Binder design against a DUF4242 domain-containing protein

The site on this DUF4242 domain-containing protein posed a mixed chemical problem. A helix carrying leucine and valine among polar and charged side chains ran into a loop and then a strand, so a binder had to cover greasy surface without stranding the polar groups beside it. All structures and binding effects here were model predictions, and experiments might show otherwise.

Target sequence: MPHVLAKLKNVPLETIKAILEKDKAFHASQGMYLEYLWQNADDENEVQFLFKIDNLDKTKALIHKLHTDALVQDLNANLPEMTYLK

Starting 94-residue minibinder: KKKKKLSKKEKKKIESRIEDLFYDMLFSDDEKDIRRIREQIKKELEKVPEEDQNEILEKLKKFHEILESLDLSPEDKKAFVKKFLKFMNKLEKQ

Folding the sequences together gives this model.
Amino acid sequence: MPHVLAKLKNVPLETIKAILEKDKAFHASQGMYLEYLWQNADDENEVQFLFKIDNLDKTKALIHKLHTDALVQDLNANLPEMTYLK
Amino acid sequence: KKKKKLSKKEKKKIESRIEDLFYDMLFSDDEKDIRRIREQIKKELEKVPEEDQNEILEKLKKFHEILESLDLSPEDKKAFVKKFLKFMNKLEKQ
């Protein structure tokens, strides 16, 4: 079962929790299902979150589009580091 | 903050480098490369006044919108961008 782990720095846990709740339906429509959300025990402004994903290549393409669209709109966008797991 | 008088030629050279870097960033498959290239773009932008920075970024945003409206594969988008930038360089030689 493929997964993707996102690591995002410089953001409070509650902010990411709200965003993930808001976007749950969108993620599901794209075959992404949040399983875990963690805060770094040594840095309260770093979070990591794990998605189960239906299709590795589809998710890579989606994430690439979302990140590049964000960078076009704001070169300073705070983008998570994505690790793909199989 | 450094304010430098830039010739039209110097501004175009900086703009061309930013354009090349921007598309390298958009077509990169590697998140570490995207982050590194973003920092390079920021450094190049600092060489021009803020209003010129905004002009360059708006131009790139508009071109990206056109590119996204094309029903092309990622590979074909790369080829289109390279031809377009080469064509624009020829126009600037006039």

At the start, binder F22, M25 and L26 on helix 1 lay against target T68, L71, V72 and L75. Binder R38, I41 and K42 on helix 2 gathered around target L75, while binder K61 and H64 on helix 3 met target V72. Each step added mutations to the best binder so far, called the baseline.

Step 1. With E31Y and K61H, predicted binding moved downward. Binder E31 had only grazed target P80, E81 and M82, whereas the tyrosine rested on E81. The histidine kept the lysine's packing on target V72 and Q73 and added a hydrogen bond to the V72 backbone. Binder L26, however, lost its hold on target H64 and T68, which may have outweighed these gains.

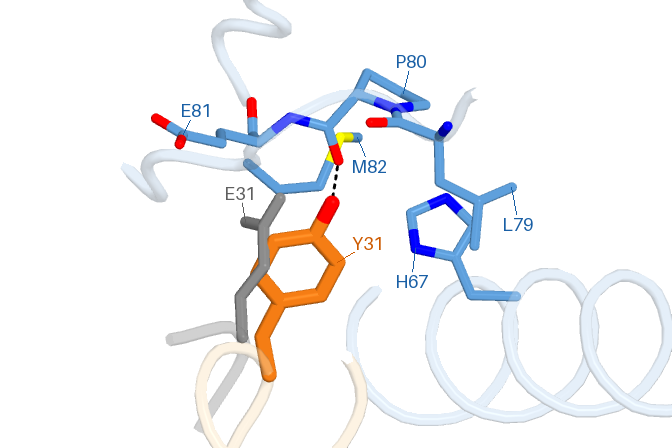
E31Y beside target P80, E81 and M82, with the old side chain gray, the new one orange and target residues blue. Only one of the repeated predictions is pictured each time, with dashes for its possible hydrogen bonds; a bond that most other predictions lack is treated as absent in the text.

Step 2. Predicted affinity after F27V, E31W and K61R was reduced. The tryptophan spread over target H67 and L79 to E81, and the arginine bonded to the target V72 backbone but left Q73. The valine gave up a faint contact with target H64, and binder L26 came off target V72. A second aromatic at binder position 31 had thus added contact without an overall gain.

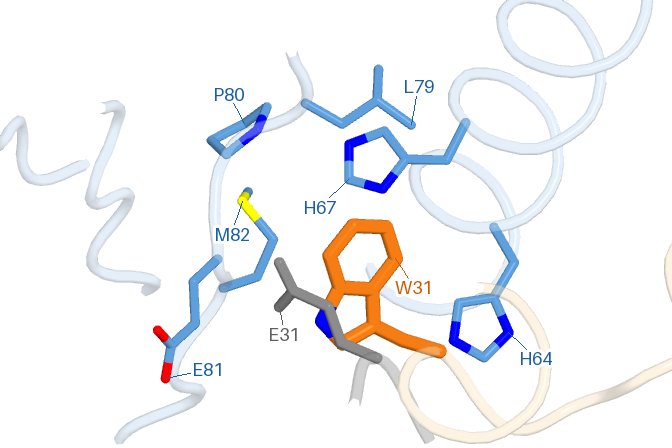
E31W with target H67, L79, P80 and E81.

Step 3. Once L26K and S28V were in the sequence, computed affinity was lower. Both positions kept their backbone hydrogen bonds to target H64, but the lysine lost the leucine's packing on target T68 and V72. A charged side chain probably covered that patch poorly, and new hydrogen bonds from binder E31 and R35 did not compensate.

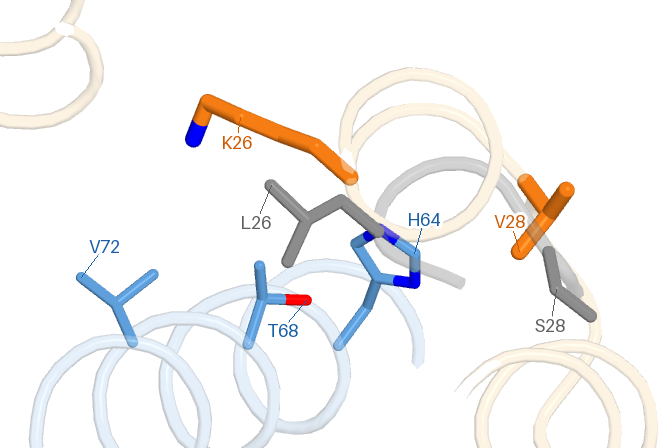
L26K and S28V near target H64, T68 and V72.

Step 4. The F22M, K61F and E68Q variant, modelled with the target, was seemingly a much weaker binder. Binder F22 and K61 had both touched target V72, while binder E68 lay loosely by target K65. No reliable complex emerged, so the new contacts were unknown and no single mutation could be blamed.

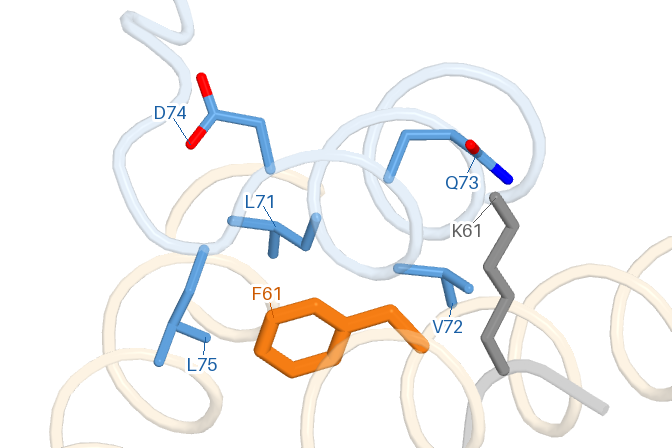
K61F laid onto the earlier design's pose, near target V72 and Q73.

Step 5. With M25R, I41A and E68A made, the design was expected to bind far worse, and it could not be placed with confidence. Binder M25 had covered target L71 and L75, with I41 also against L75. Bringing a charge to these leucines while shortening a hydrophobic neighbor plausibly undermined the nonpolar core of the interface.

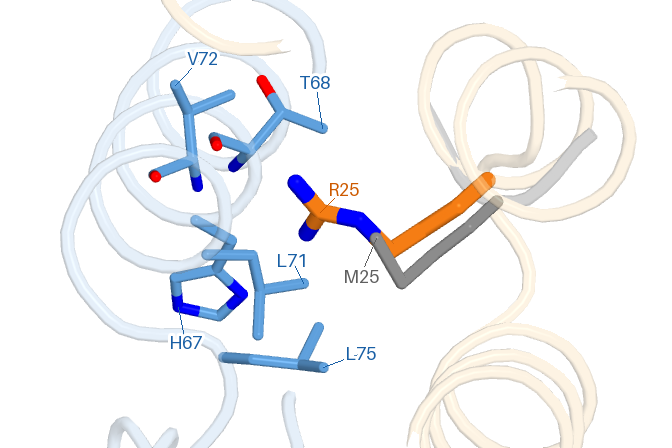
M25R overlaid on the earlier design's pose, by target L71 and L75.

Step 6. F22L with E31Q left predicted binding about level. The glutamine packed on target M82 and hydrogen-bonded to its backbone, which the glutamate had barely reached. The leucine made less contact with target V72 than the phenylalanine had, and binder L26 slipped off target T68 and V72. Gains and losses may have cancelled, and the starting design remained the baseline.

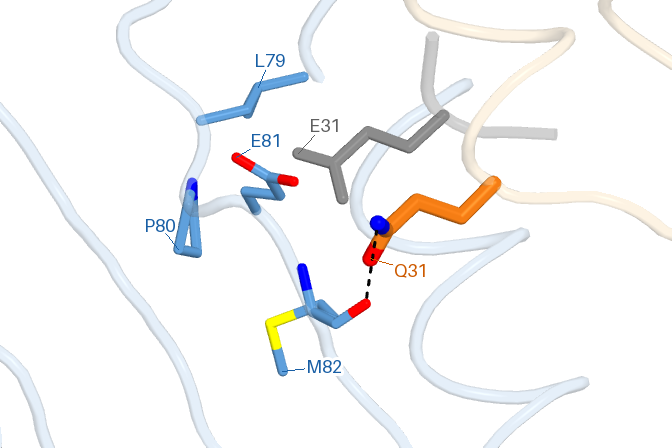
E31Q beside target P80, E81 and M82.

Step 7. Computed affinity after K42M and L45T was reduced. Methionine preserved the lysine's packing on target L75 but lacked the amine that had bonded to target N76. Threonine lost a marginal contact with L75, and binder L26 left target V72. The result suggested that binder position 42 needed a polar tip as well as a carbon stem.

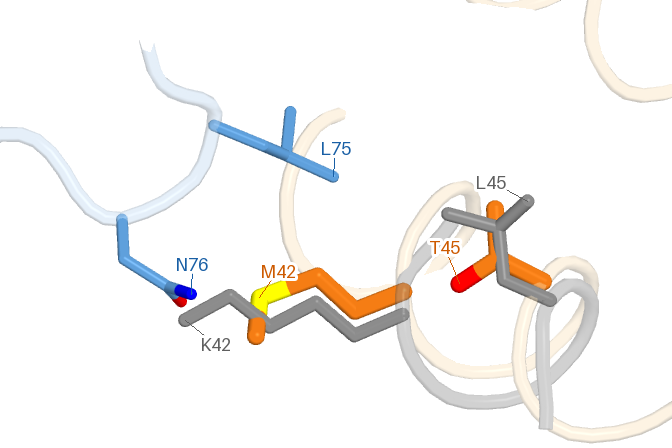
K42M and L45T with target L75 and N76.

Step 8. Once S28A and E31Q were in the sequence, predicted affinity was higher, and this became the baseline. Alanine kept the loop's backbone bond to target H64, which needed no serine hydroxyl. Glutamine again engaged target M82, and a neutral amide, able to donate hydrogen bonds, probably suited this strand beside target E81 better than an acid. Binder R35 gained a bond to the target P80 backbone as R38 lost one to target L75. Neither mutation was tested alone.

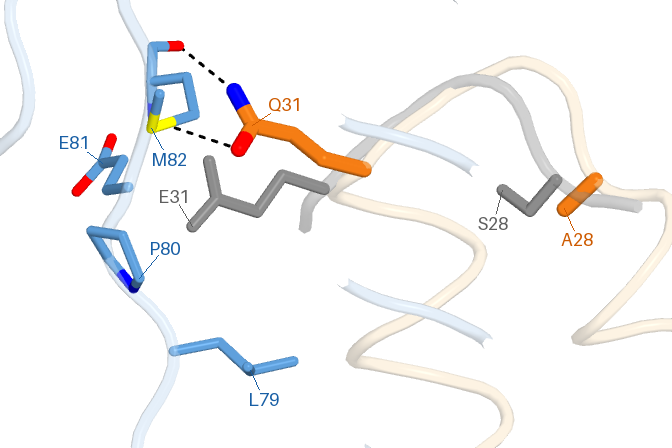
E31Q and S28A, with target L79 to M82.

Step 9. The R38H and E68Q variant was modelled as a much weaker binder, with no dependable pose. In the baseline, binder R38 lay along target L71 and L75 and reached the A77 backbone, while binder E68 formed a salt bridge with target K65. Histidine was probably too short to do the arginine's job, though the removed charge at 68 could also have mattered.

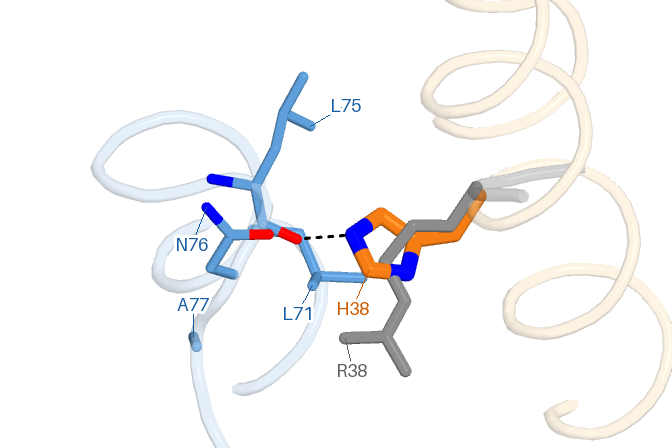
R38H near target L71, L75 and A77.

Step 10. With H64Y and K93S made, the design was expected to bind worse. Tyrosine retained the binder histidine's hydrogen bond to target D69 and its contact with V72, and added packing on target T68 and D69. Binder position 93, on helix 4, had no lasting contact before or after. The contacts did not explain the decline.

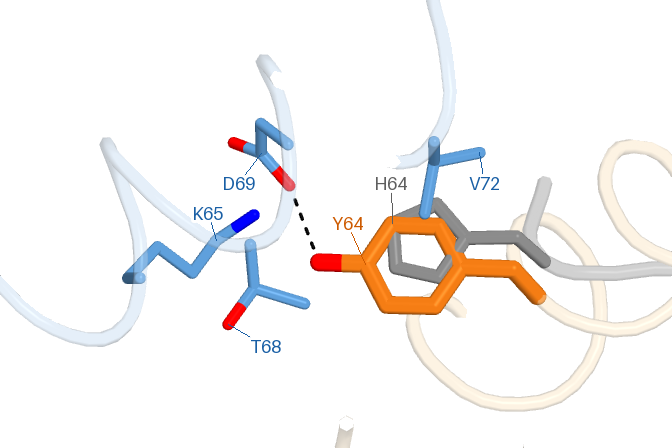
Binder H64Y with target T68, D69 and V72.

Step 11. F22L with K42E sent predicted binding sharply downward and left the pose uncertain. F22L had been tolerated in step 6, albeit in a different sequence, so suspicion fell on K42E. It reversed the charge of a side chain that had packed on target L75 and bonded to N76.

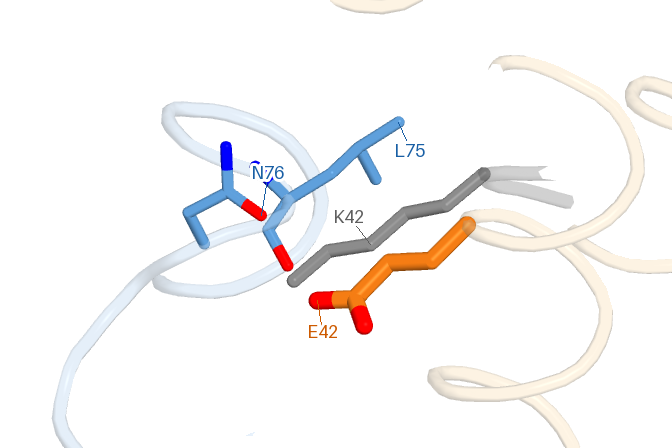
K42E beside target L75 and N76.

Step 12. Predicted affinity after L26E, R38E and K42A was greatly reduced, and no convincing complex formed. Acids replaced the leucine on target T68 and V72 and the arginine bonded to the target A77 backbone, while alanine removed the reach to target N76. Any of these could have hurt, since carboxylates neither cover nonpolar surface well nor donate to backbone carbonyls.

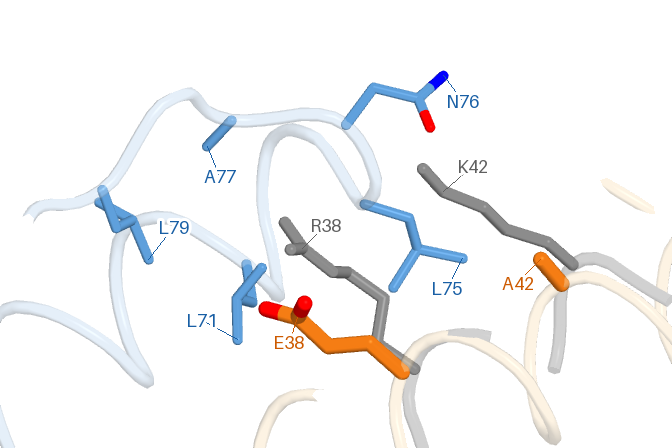
R38E and K42A near target L71, L75, N76 and A77.

Step 13. Once R35I and R38Y were in the sequence, computed affinity was far lower, without a trustworthy pose. The two binder arginines had bonded to the target loop's backbone, R35 at L79 and P80, and R38 at A77. The replacements offered bulk but probably could not match those long, flexible hydrogen-bond donors.

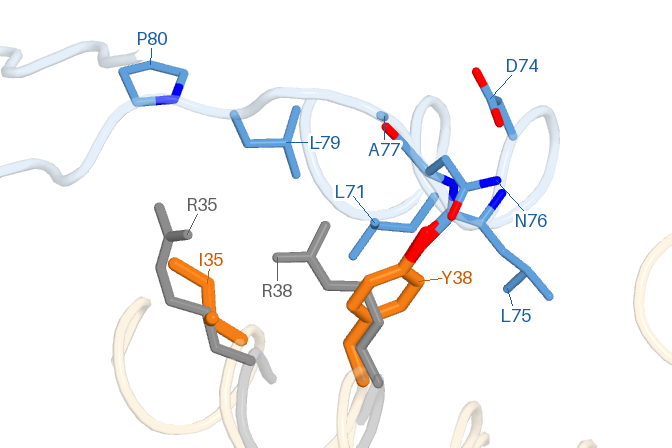
R38Y and R35I along target L75, A77, L79 and P80.

Step 14. The L26M and Q31N variant, modelled with the target, was seemingly a much weaker binder. Methionine kept the backbone bond to target H64 but lost the packing on target T68 and V72. Asparagine still touched target M82 but no longer bonded to its backbone, perhaps because it was one methylene shorter. Both mutations were conservative, yet each removed a specific interaction.

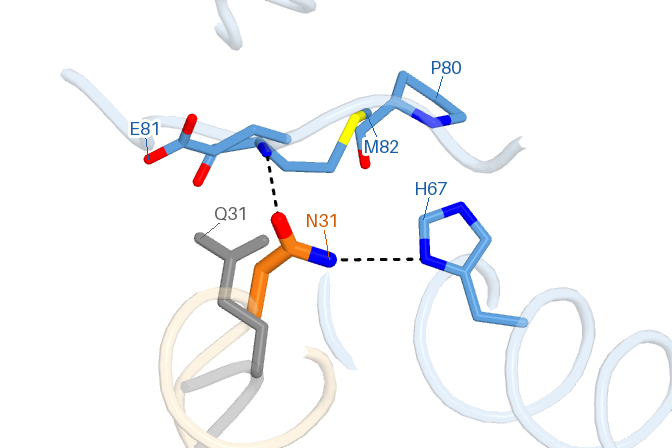
Q31N beside target E81 and M82.

Step 15. With L26A, Q31H and K61S made, the design was expected to bind far worse. Alanine scarcely reached target T68 and V72, histidine lost target M82, and serine lost target V72 and Q73. Binder M25 and I34 picked up packing on the target helix, apparently too little to offset these losses.

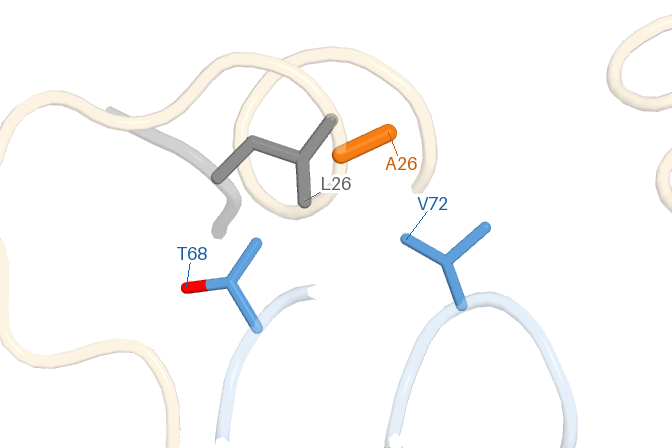
L26A with target T68 and V72.

Step 16. M25R, L45K and K61R together drove predicted binding steeply downward, and the binder's placement was unresolved. Binder K61 had engaged target V72 and Q73. The other two mutations put positive charges where M25 had covered target L71 and L75 and L45 had brushed L75. The echo of step 5 cast doubt on M25R without isolating it.

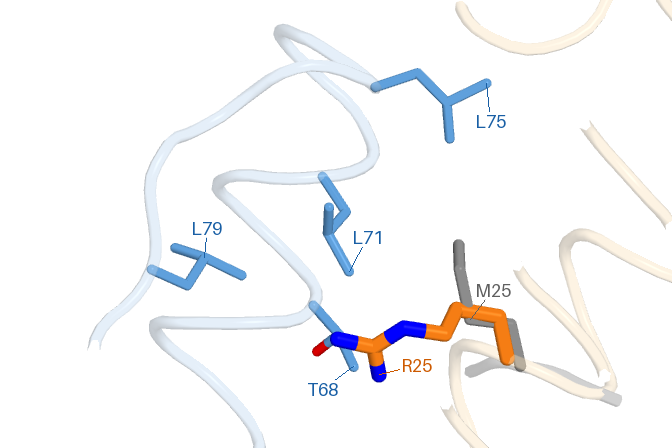
M25R superimposed on the earlier design's pose, near target L71 and L75.

Step 17. Predicted affinity after I34Q, K61R and H64Y was improved, giving a new baseline. Binder I34 had only skimmed the target helix, but glutamine bonded to target T68 and packed on L71, matching a half-polar patch. Arginine bonded to the backbone of target V72 and Q73, and tyrosine again covered target T68, D69 and V72. Binder R38 regained its bond to the target L75 backbone, although binder L26 left target T68 and binder E68 came near the like-charged target D69. K61R and H64Y had each appeared in losing variants, so the benefit may have depended on I34Q or on the combination.

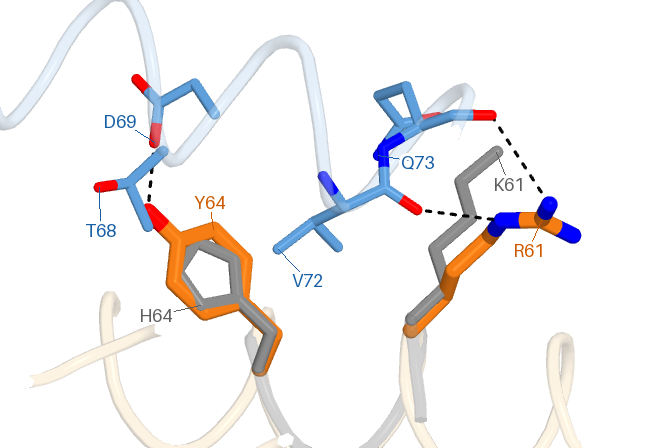
Binder H64Y and K61R with target T68, D69, V72 and Q73.

Step 18. Once R35I and L45R were in the sequence, computed affinity was lower. Isoleucine lost the arginine's bonds to the backbone of target L79 and P80 and barely met L79. The new R45 and binder L57 packed on target L75, while binder Q31 lost a bond to target H67. As in step 13, the loss of a donor to the target loop was a plausible cause.

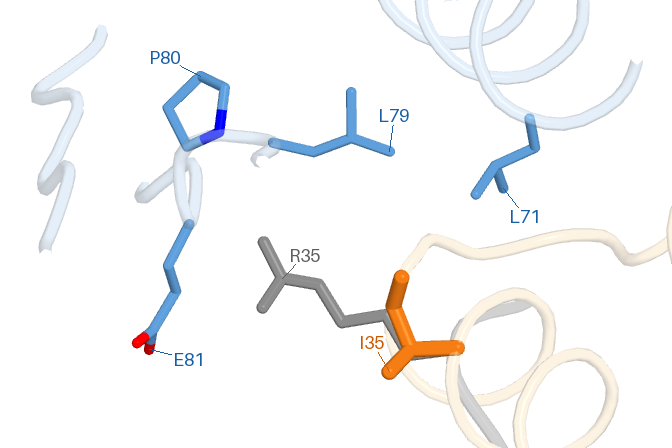
R35I near target L79 and P80.

Step 19. The R36S and E39D variant, modelled with the target, was seemingly a stronger binder and became the baseline. Neither helix 2 position held a steady target contact before or after. Nearby, binder R35 gained a bond to target H67 and packing on L79, while binder Q31 lost bonds to target H67 and P80, and binder R38 lost its bond to target A77. Any benefit was presumably indirect, and the contacts did not account for it.

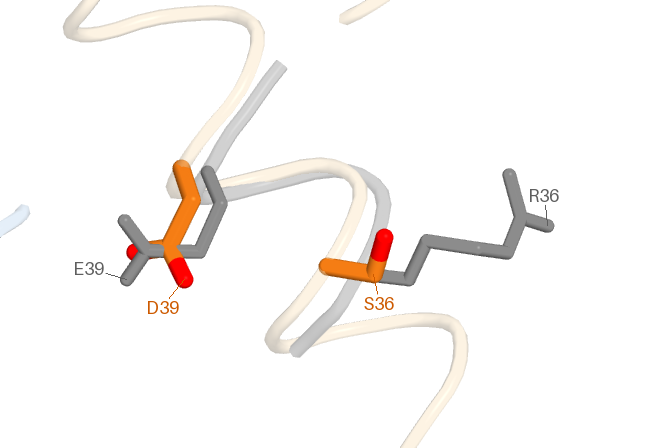
R36S and E39D, with no target residue close enough to be drawn.

The step 19 design was the best overall, carrying S28A, E31Q, I34Q, R36S, E39D, K61R and H64Y. It was predicted to bind far better than the start, through a confidently modelled interface.

Final sequence: KKKKKLSKKEKKKIESRIEDLFYDMLFADDQKDQRSIRDQIKKELEKVPEEDQNEILEKLRKFYEILESLDLSPEDKKAFVKKFLKFMNKLEKQ

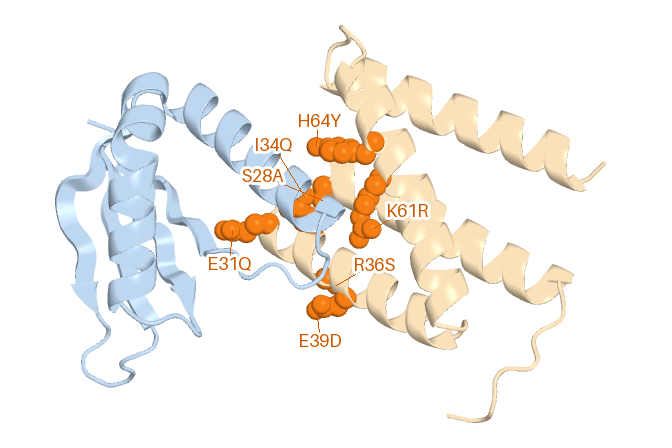
The final complex, with the target pale blue, the binder pale orange and side chains that differ from the start as orange spheres.

The predictions favored nonpolar cover for target L71, V72 and L75, supplied by binder F22, M25 and I41, with long polar side chains around it. Binder R35 and R38 bonded to the target loop's backbone, K42 to target N76, and Q31 to the target M82 backbone. Along the target helix, the favored combination was binder Q34 at T68, Y64 at D69, and R61 at V72 and Q73. Binder A28 held target H64 through its backbone, and binder E68 paired with target K65.

The predictions disfavored charge at binder position 25, aromatic or shorter replacements for Q31, and removal of R35, R38, K42 or E68. Every variant that replaced binder L26 also fared worse, although that leucine was not among the final contacts. Because mutations always came in groups, these preferences were inferences, and added contact alone was an unreliable guide to predicted affinity.